Editing a minibinder against the ribonuclease P protein component

A phenylalanine on a helix, with a tyrosine-bearing sheet nearby and lysines and arginines around it, marks this site on the ribonuclease P protein component of Shouchella clausii. All structures and binding changes described here are a computational model's predictions, not experimental observations.

Target sequence: MKKEQRIKKNREFSAVFKKGSSMANRQFVLYVLPKEGQDRLRLGLSVSKRVGNAVCRNRIKRLVRAAFHELEGQLRPDCDYVVIARNPARDLSFKEVRSSLEHVMKKAKVLAPLYGNRKKDS

Starting minibinder, 84 residues: QEELEDEPFSKKDIDLIAEQMVELTDMLEKGISIKEAISTTRERMENNGLPFESRVRKIVIRHSKDIIKGFGLEDKDKNYNFNQ

Here is the predicted structure of the unmutated complex.
Amino acid sequence: MKKEQRIKKNREFSAVFKKGSSMANRQFVLYVLPKEGQDRLRLGLSVSKRVGNAVCRNRIKRLVRAAFHELEGQLRPDCDYVVIARNPARDLSFKEVRSSLEHVMKKAKVLAPLYGNRKKDS
Amino acid sequence: QEELEDEPFSKKDIDLIAEQMVELTDMLEKGISIKEAISTTRERMENNGLPFESRVRKIVIRHSKDIIKGFGLEDKDKNYNFNQ
């Protein structure tokens, strides 16, 4: 992910916050910035220090990245995404993280069967 | 036309934006009224020294409106005013 799919530079985060839209649910805030000409989605992560210590925050980051990797076929590839994990995300299992992200992605209208075709796998 | 070319937010400002969105979302989920949640968010931005009309404050306001709408709480009449 560190090549094309990770957002790490302040300039890139800034663009998403300046121009993107946001949607939230219980566990996450999702920012979405359409990026014309982009072939693959990019993901930036922020986990509040209130969620836990560095180990806890890194675990959540790994789970969110894994969920995005699994959902990539259903996500708009021409968007930059920033995910902020909220306190209730702290103790979620991978399945719960994925389910919560799907929920907020649907609300943000970036998750659709059209992109992934026949998705609904396990 | 594009303010993308403007100076990027500092790391501190990026973190501050993220924190404000988390706090707003927490308030709305707890059932705090939209009016009170907006008032609290405004006060917190002022306490963090964000200048009136700053780029950071404008971003927080815009994203706050998006989050409120996503909770189904938007009053179609008016945008909520974070500067009053």
């Amino acid at each position: 992910m560190k090549k094309e799919q990770r957002i790490k530079k302040n300039r890139e985060f800034s663009a998403v916050f300046k121009k993107g839209s946001s949607m939230a649910n219980r566990q996450f805030v999702l920012y979405v910035l359409p990026k014309e000409g982009q072939d693959r989605l990019r993901l930036g992560l922020s986990v509040s220090k209130r969620v836990g210590n560095a180990v806890c925050r890194n675990r959540i980051k790994r789970l969110v990245r894994a969920a995005f990797h699994e959902l990539e076929g259903q996500l708009r590839p021409d968007c930059d995404y920033v995910v902020i994990a909220r306190n209730p995300a702290r103790d979620l299992s991978f399945k719960e993280v994925r389910s919560s992200l799907e929920h907020v992605m649907k609300k943000a209208k970036v998750l659709a069967p059209l992109y992934g075709n026949r998705k609904k796998d396990s | 036309q594009e303010e993308l070319e403007d100076e990027p937010f500092s790391k501190k400002d990026i973190d501050l934006i993220a924190e404000q969105m988390v706090e707003l979302t927490d308030m709305l989920e707890k059932g705090i009224s939209i009016k009170e949640a907006i008032s609290t968010t405004r006060e917190r931005m002022e306490n963090n020294g964000l200048p009136f009309e700053s780029r950071v404050r404008k971003i927080v306001i815009r994203h706050s409106k998006d989050i409120i709408k996503g909770f189904g709480l938007e009053d179609k009449d008016k945008n909520y005013n974070f500067n009053q």

That phenylalanine, target Phe17, initially meets binder Ile14 and Ile17 from helix 1 and Ile59 from helix 3. Glutamates on binder helix 1 pair with target Arg26, Arg50 and Arg86. Each trial edits the current lead, which is at first the starting design.

1. What does p.Leu4Glu do in the binder's opening loop? Prediction: The design scores about level with the current lead, and the edit is dropped. Leucine only grazes target Lys18 and Lys19, and glutamate finds no lasting partner despite its complementary charge.

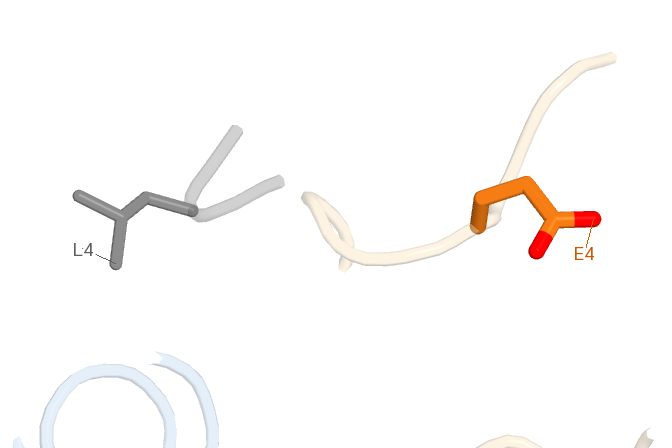
The p.Leu4Glu site, with the old binder overlaid on the new pose and no target residue near enough to draw; close-ups show old side chains in gray, new ones in orange and target residues in blue. In every panel, a dashed line is a polar contact in that particular model; the text goes by what most predictions agree on, which may be fewer bonds.

2. What follows from p.Thr25Trp in helix 1 with p.Phe71Met in helix 3? Prediction: The calculation has no real preference, so neither is kept. Tryptophan retains threonine's contact with target Arg86 and also reaches Ala24, while neither side chain at binder position 71 engages steadily. Binder Phe9 and Ile14 lose some packing, which may offset the added surface.

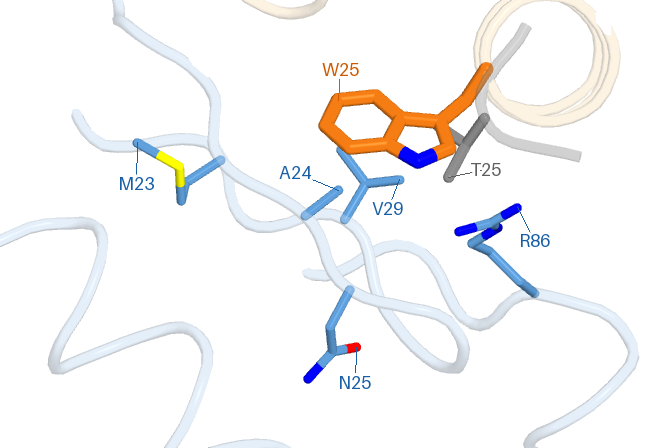
The p.Thr25Trp edit beside target Ala24, Asn25 and Arg86.

3. How does the charge reversal p.Glu19Lys in helix 1 fare? Prediction: Binding is expected to be about the same, and Glu19 stays. A salt bridge to target Arg50 gives way to two positive charges close together. That is normally costly, but new backbone hydrogen bonds from binder Glu5, Asp6 and Thr25 may compensate.

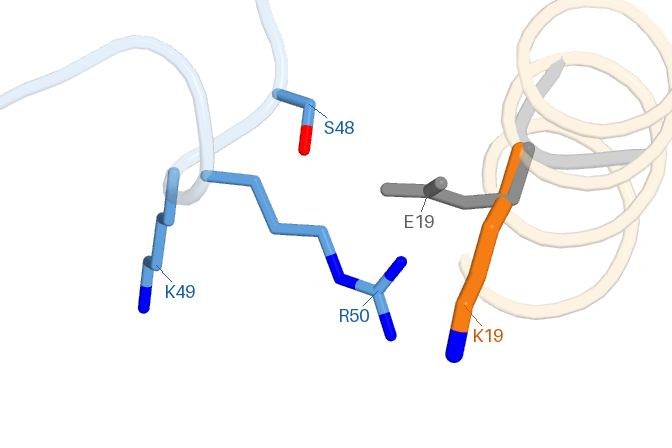
The p.Glu19Lys edit near target Ser48, Lys49 and Arg50.

4. What happens when p.Asp6Glu lengthens an acidic side chain in the opening loop? Prediction: It scores alongside the current lead and is set aside. Aspartate only brushes target Lys18, whereas glutamate forms a salt bridge with it. Water competes for exposed charges, which could explain why the new pair adds so little.

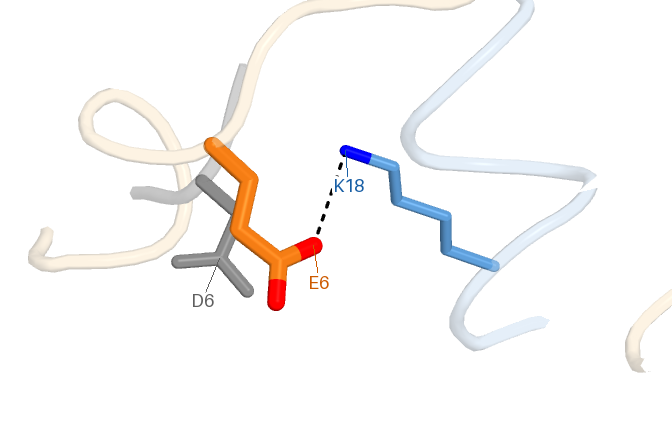
The p.Asp6Glu edit with target Lys18.

5. What if helix 1 takes both p.Lys11His and p.Glu19Lys? Prediction: By the model, the design is about as likely to bind as before, and neither edit is retained. In the current lead, binder Lys11 skims target Asn10 and binder Glu19 pairs with target Arg50. The edited binder cannot be placed reliably, so its contacts offer no explanation.

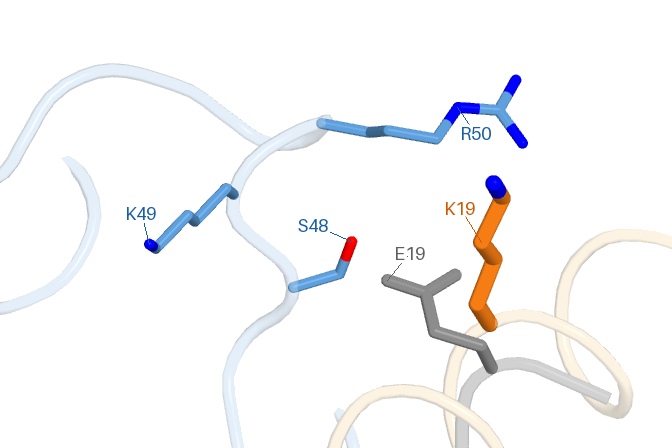
The p.Glu19Lys edit of this pair, with target Ser48, Lys49 and Arg50.

6. What does p.His63Phe do in helix 3? Prediction: This is expected to be a much stronger binder, and it becomes the current lead. Histidine hydrogen-bonds to target Ser22 and the Phe17 backbone while resting against Tyr31. Phenylalanine gives up those bonds and lies against target Ser22, Val29 and Tyr31, and binder Phe71 now settles on target Ala24 and Asn25. The nonpolar ring plausibly suits this partly hydrophobic sheet and helps seat the helix.

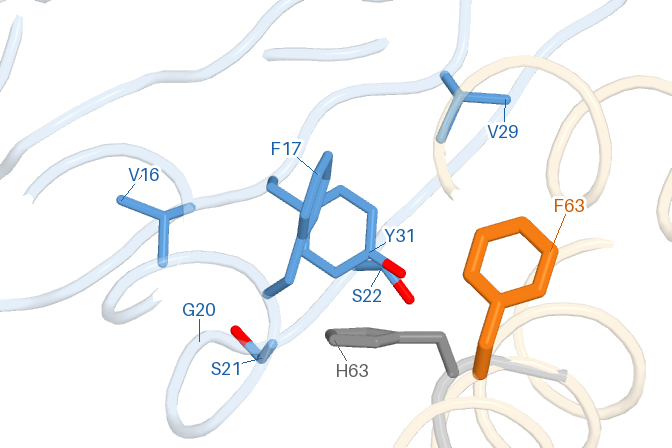
The p.His63Phe edit among target Phe17, Ser22, Val29 and Tyr31.

7. How do p.Leu4Ile in the opening loop and p.Phe63His in helix 3 fare together? Prediction: The pair scores far below the current lead and is discarded. Neither residue at binder position 4 holds a target contact. Histidine recovers its earlier hydrogen bonds but loses the contact with target Val29. Since this mirrors trial 6, position 63 is the likely cause.

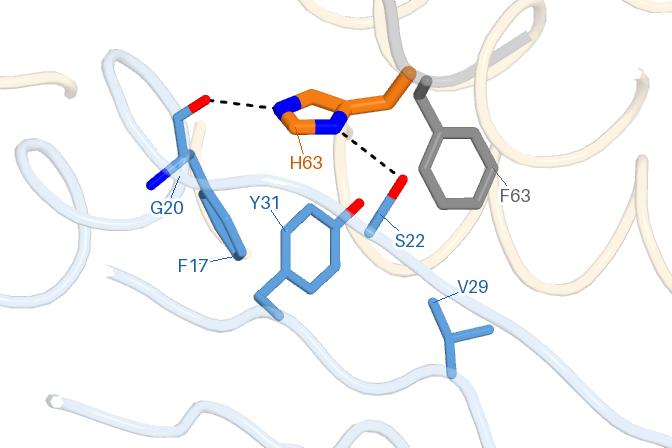
The p.Phe63His edit facing target Phe17, Ser22, Val29 and Tyr31.

8. What comes of two conservative edits in helix 3, p.Arg62Lys and p.Ile67Val? Prediction: The calculation slightly favors them, and both enter the current lead. Arginine's hydrogen bonds to the backbone of target Phe17, Lys18 and Gly20 are replaced by a bond from lysine to target Ser21. The shorter valine loses isoleucine's contact with target Ala24. These contacts do not readily explain the gain, and neither edit can be credited alone.

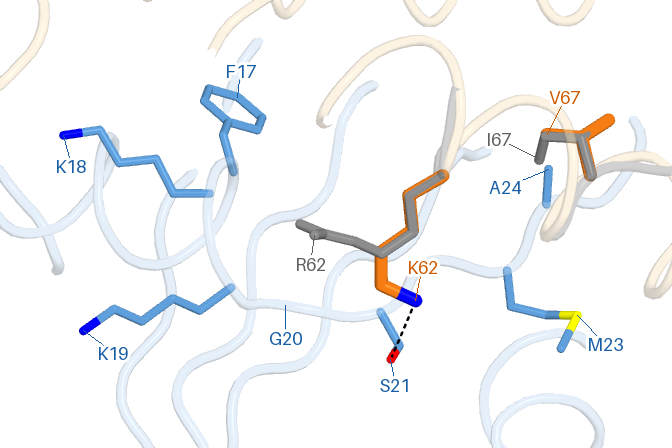
The p.Arg62Lys and p.Ile67Val edits with target Phe17, Lys18, Gly20, Ser21 and Ala24.

9. What is the effect of p.Asp66Glu in helix 3? Prediction: It is neither favored nor disfavored, so Asp66 remains. Both acids lie against target Ser22 and hydrogen-bond to its backbone and side chain. Glutamate also touches target Ser21, but binder Lys62 loses its bond there, suggesting an even trade.

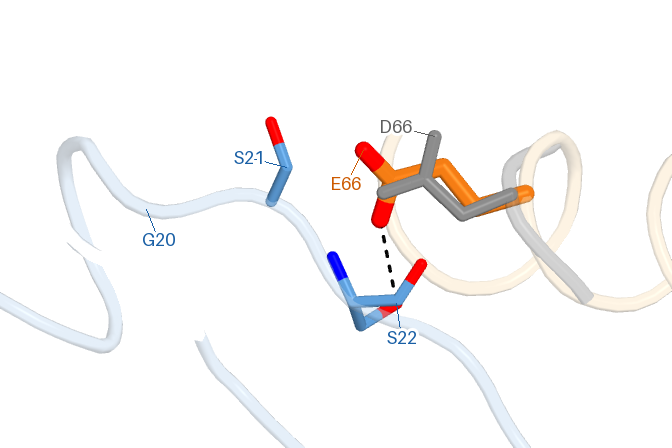
The p.Asp66Glu edit alongside target Gly20, Ser21 and Ser22.

10. What about p.Phe9Trp in the opening loop with p.Thr25Leu in helix 1? Prediction: Expected binding hardly moves, and both are left behind. Tryptophan covers target Ser14 and Lys18 as phenylalanine does, but the backbone hydrogen bond to Ser14 disappears. Leucine, like threonine, leans on target Arg86. Neither larger side chain finds a new partner.

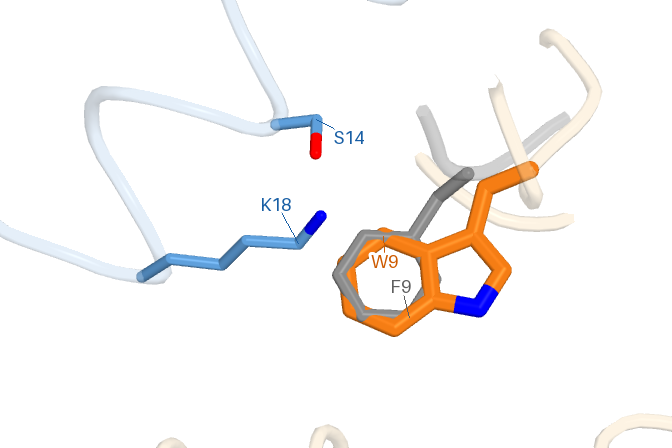
The p.Phe9Trp edit next to target Ser14 and Lys18.

11. How does the design respond to p.Lys11Ser in helix 1 plus p.Asp66His in helix 3? Prediction: It is slightly less likely to bind, by the model, and the current lead stands. Serine turns a glancing contact with target Asn10 into a hydrogen bond. Histidine preserves aspartate's bonds to target Ser22 and also touches Ser21, which loses its bond to binder Lys62. Trial 9 tolerates that same loss, so the cause of the decline is unclear.

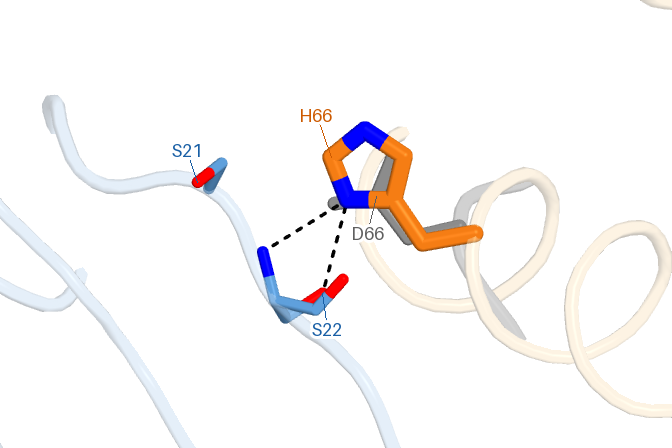
The p.Asp66His edit beside target Ser21 and Ser22.

12. What results from p.Arg42Lys in helix 2 with p.Phe63His in helix 3? Prediction: The design scores slightly above the current lead and replaces it. Binder position 42 has no stable target contact before or after. Histidine exchanges phenylalanine's packing for hydrogen bonds to target Ser22 and Tyr31, and binder Met21 now rests against that tyrosine. Unlike in trial 7, the binder carries Lys62 and Val67, which may let histidine sit differently, though a contribution from Lys42 cannot be excluded.

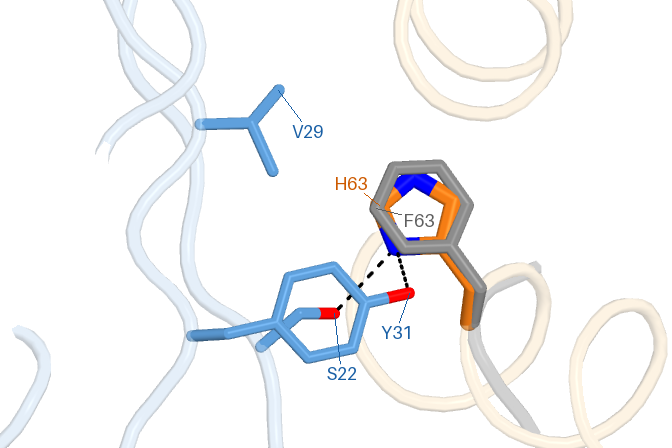
The p.Phe63His edit with target Ser22, Val29 and Tyr31.

13. What do two aspartates in helix 1, p.Lys11Asp and p.Ala18Asp, bring? Prediction: The result is expected to be a much weaker binder and is not kept. Binder Asp11 hydrogen-bonds to target Asn10, which lysine scarcely reaches. Binder Asp18 keeps alanine's contact with target Ile84 and bonds to Ser46, while binder Met21 and Val22 lose their packing on target Tyr31 and Ile84, respectively. Pressing a charge against a hydrophobic surface is a plausible cost, although neither edit is tested alone.

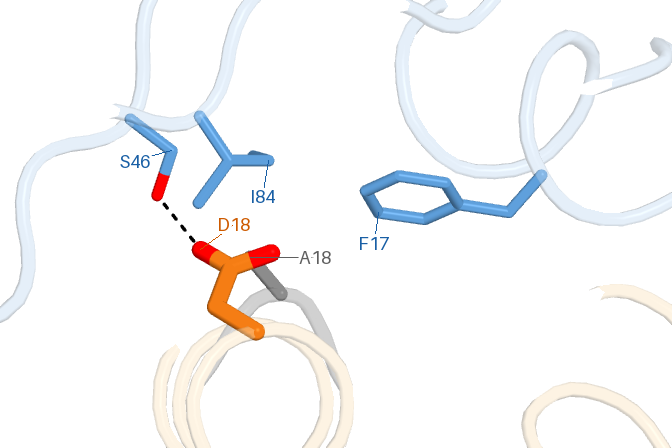
The p.Ala18Asp edit among target Phe17, Ser46 and Ile84.

14. Where do p.His63Gln and p.Asp66His in helix 3 leave the design? Prediction: The calculation strongly disfavors the pair, and the current lead is unchanged. Glutamine bonds to target Ser22 and the backbone of Phe17 and Gly20, but only touches Tyr31, with which histidine forms a hydrogen bond. Binder His66 keeps aspartate's bond to the backbone of target Ser22 but not to its side chain. Binder Met21 and Val22 lose the same packing as in trial 13, which may matter more than the added polar contacts.

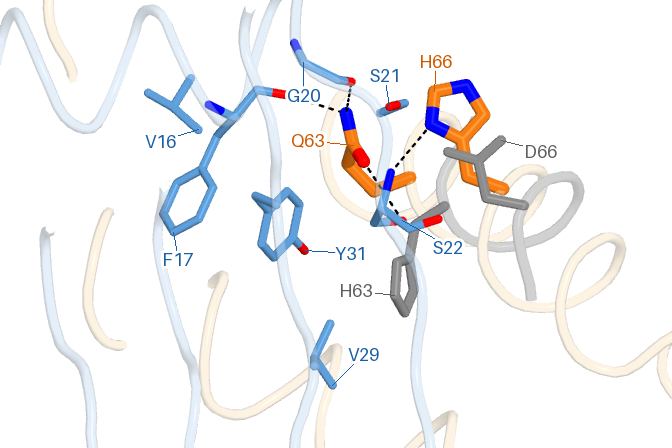
The p.His63Gln and p.Asp66His edits with target Phe17, Gly20, Ser21, Ser22 and Tyr31.

Which design is best overall? It is the one from trial 12, which scores far above the start and has a confidently predicted interface. It carries p.Arg42Lys, p.Arg62Lys and p.Ile67Val, with position 63 back at histidine.

Final sequence: QEELEDEPFSKKDIDLIAEQMVELTDMLEKGISIKEAISTTKERMENNGLPFESRVRKIVIKHSKDVIKGFGLEDKDKNYNFNQ

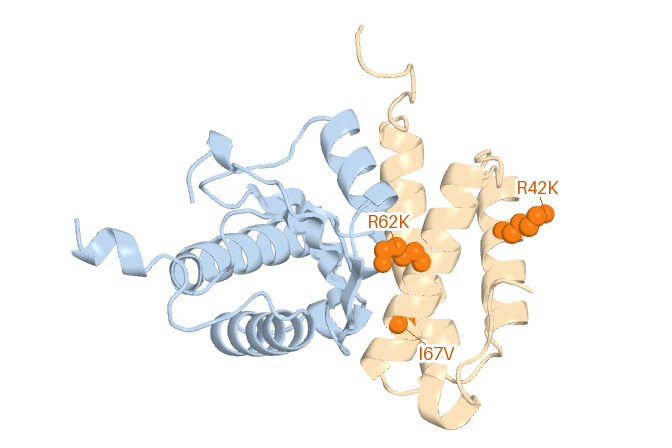
The whole final complex, with the target in pale blue, the binder in pale orange and side chains that differ from the start as orange spheres.

What does this target want from a binder? The predictions favor a nonpolar face, with binder Ile14 on target Phe13, Ile17 and Ile59 on target Phe17, Met21 on target Tyr31, Ala18 and Val22 on target Ile84, and Phe71 on target Ala24. Around it, binder Asp6 pairs with target Lys18, Glu23 with target Arg50, and Asp26 and Glu29 with target Arg86. Most of these positions are never varied, so their roles rest on modelled contacts.

Along the target strand bearing Ser21 and Ser22, the predictions favor a ring at binder position 63 and accept either acid at 66. The choice of ring appears to depend on the rest of the binder: phenylalanine is far ahead with Arg62 and Ile67, while histidine serves well with Lys42, Lys62 and Val67. Extra bulk at binder positions 9 and 25 and extra charge pairing in the opening loop bring no evident predicted gain. The calculations argue against the combinations that put aspartate at 18, glutamine at 63 or histidine at 66, and especially against gaining hydrogen bonds at the expense of helix 1's packing on target Tyr31 and Ile84.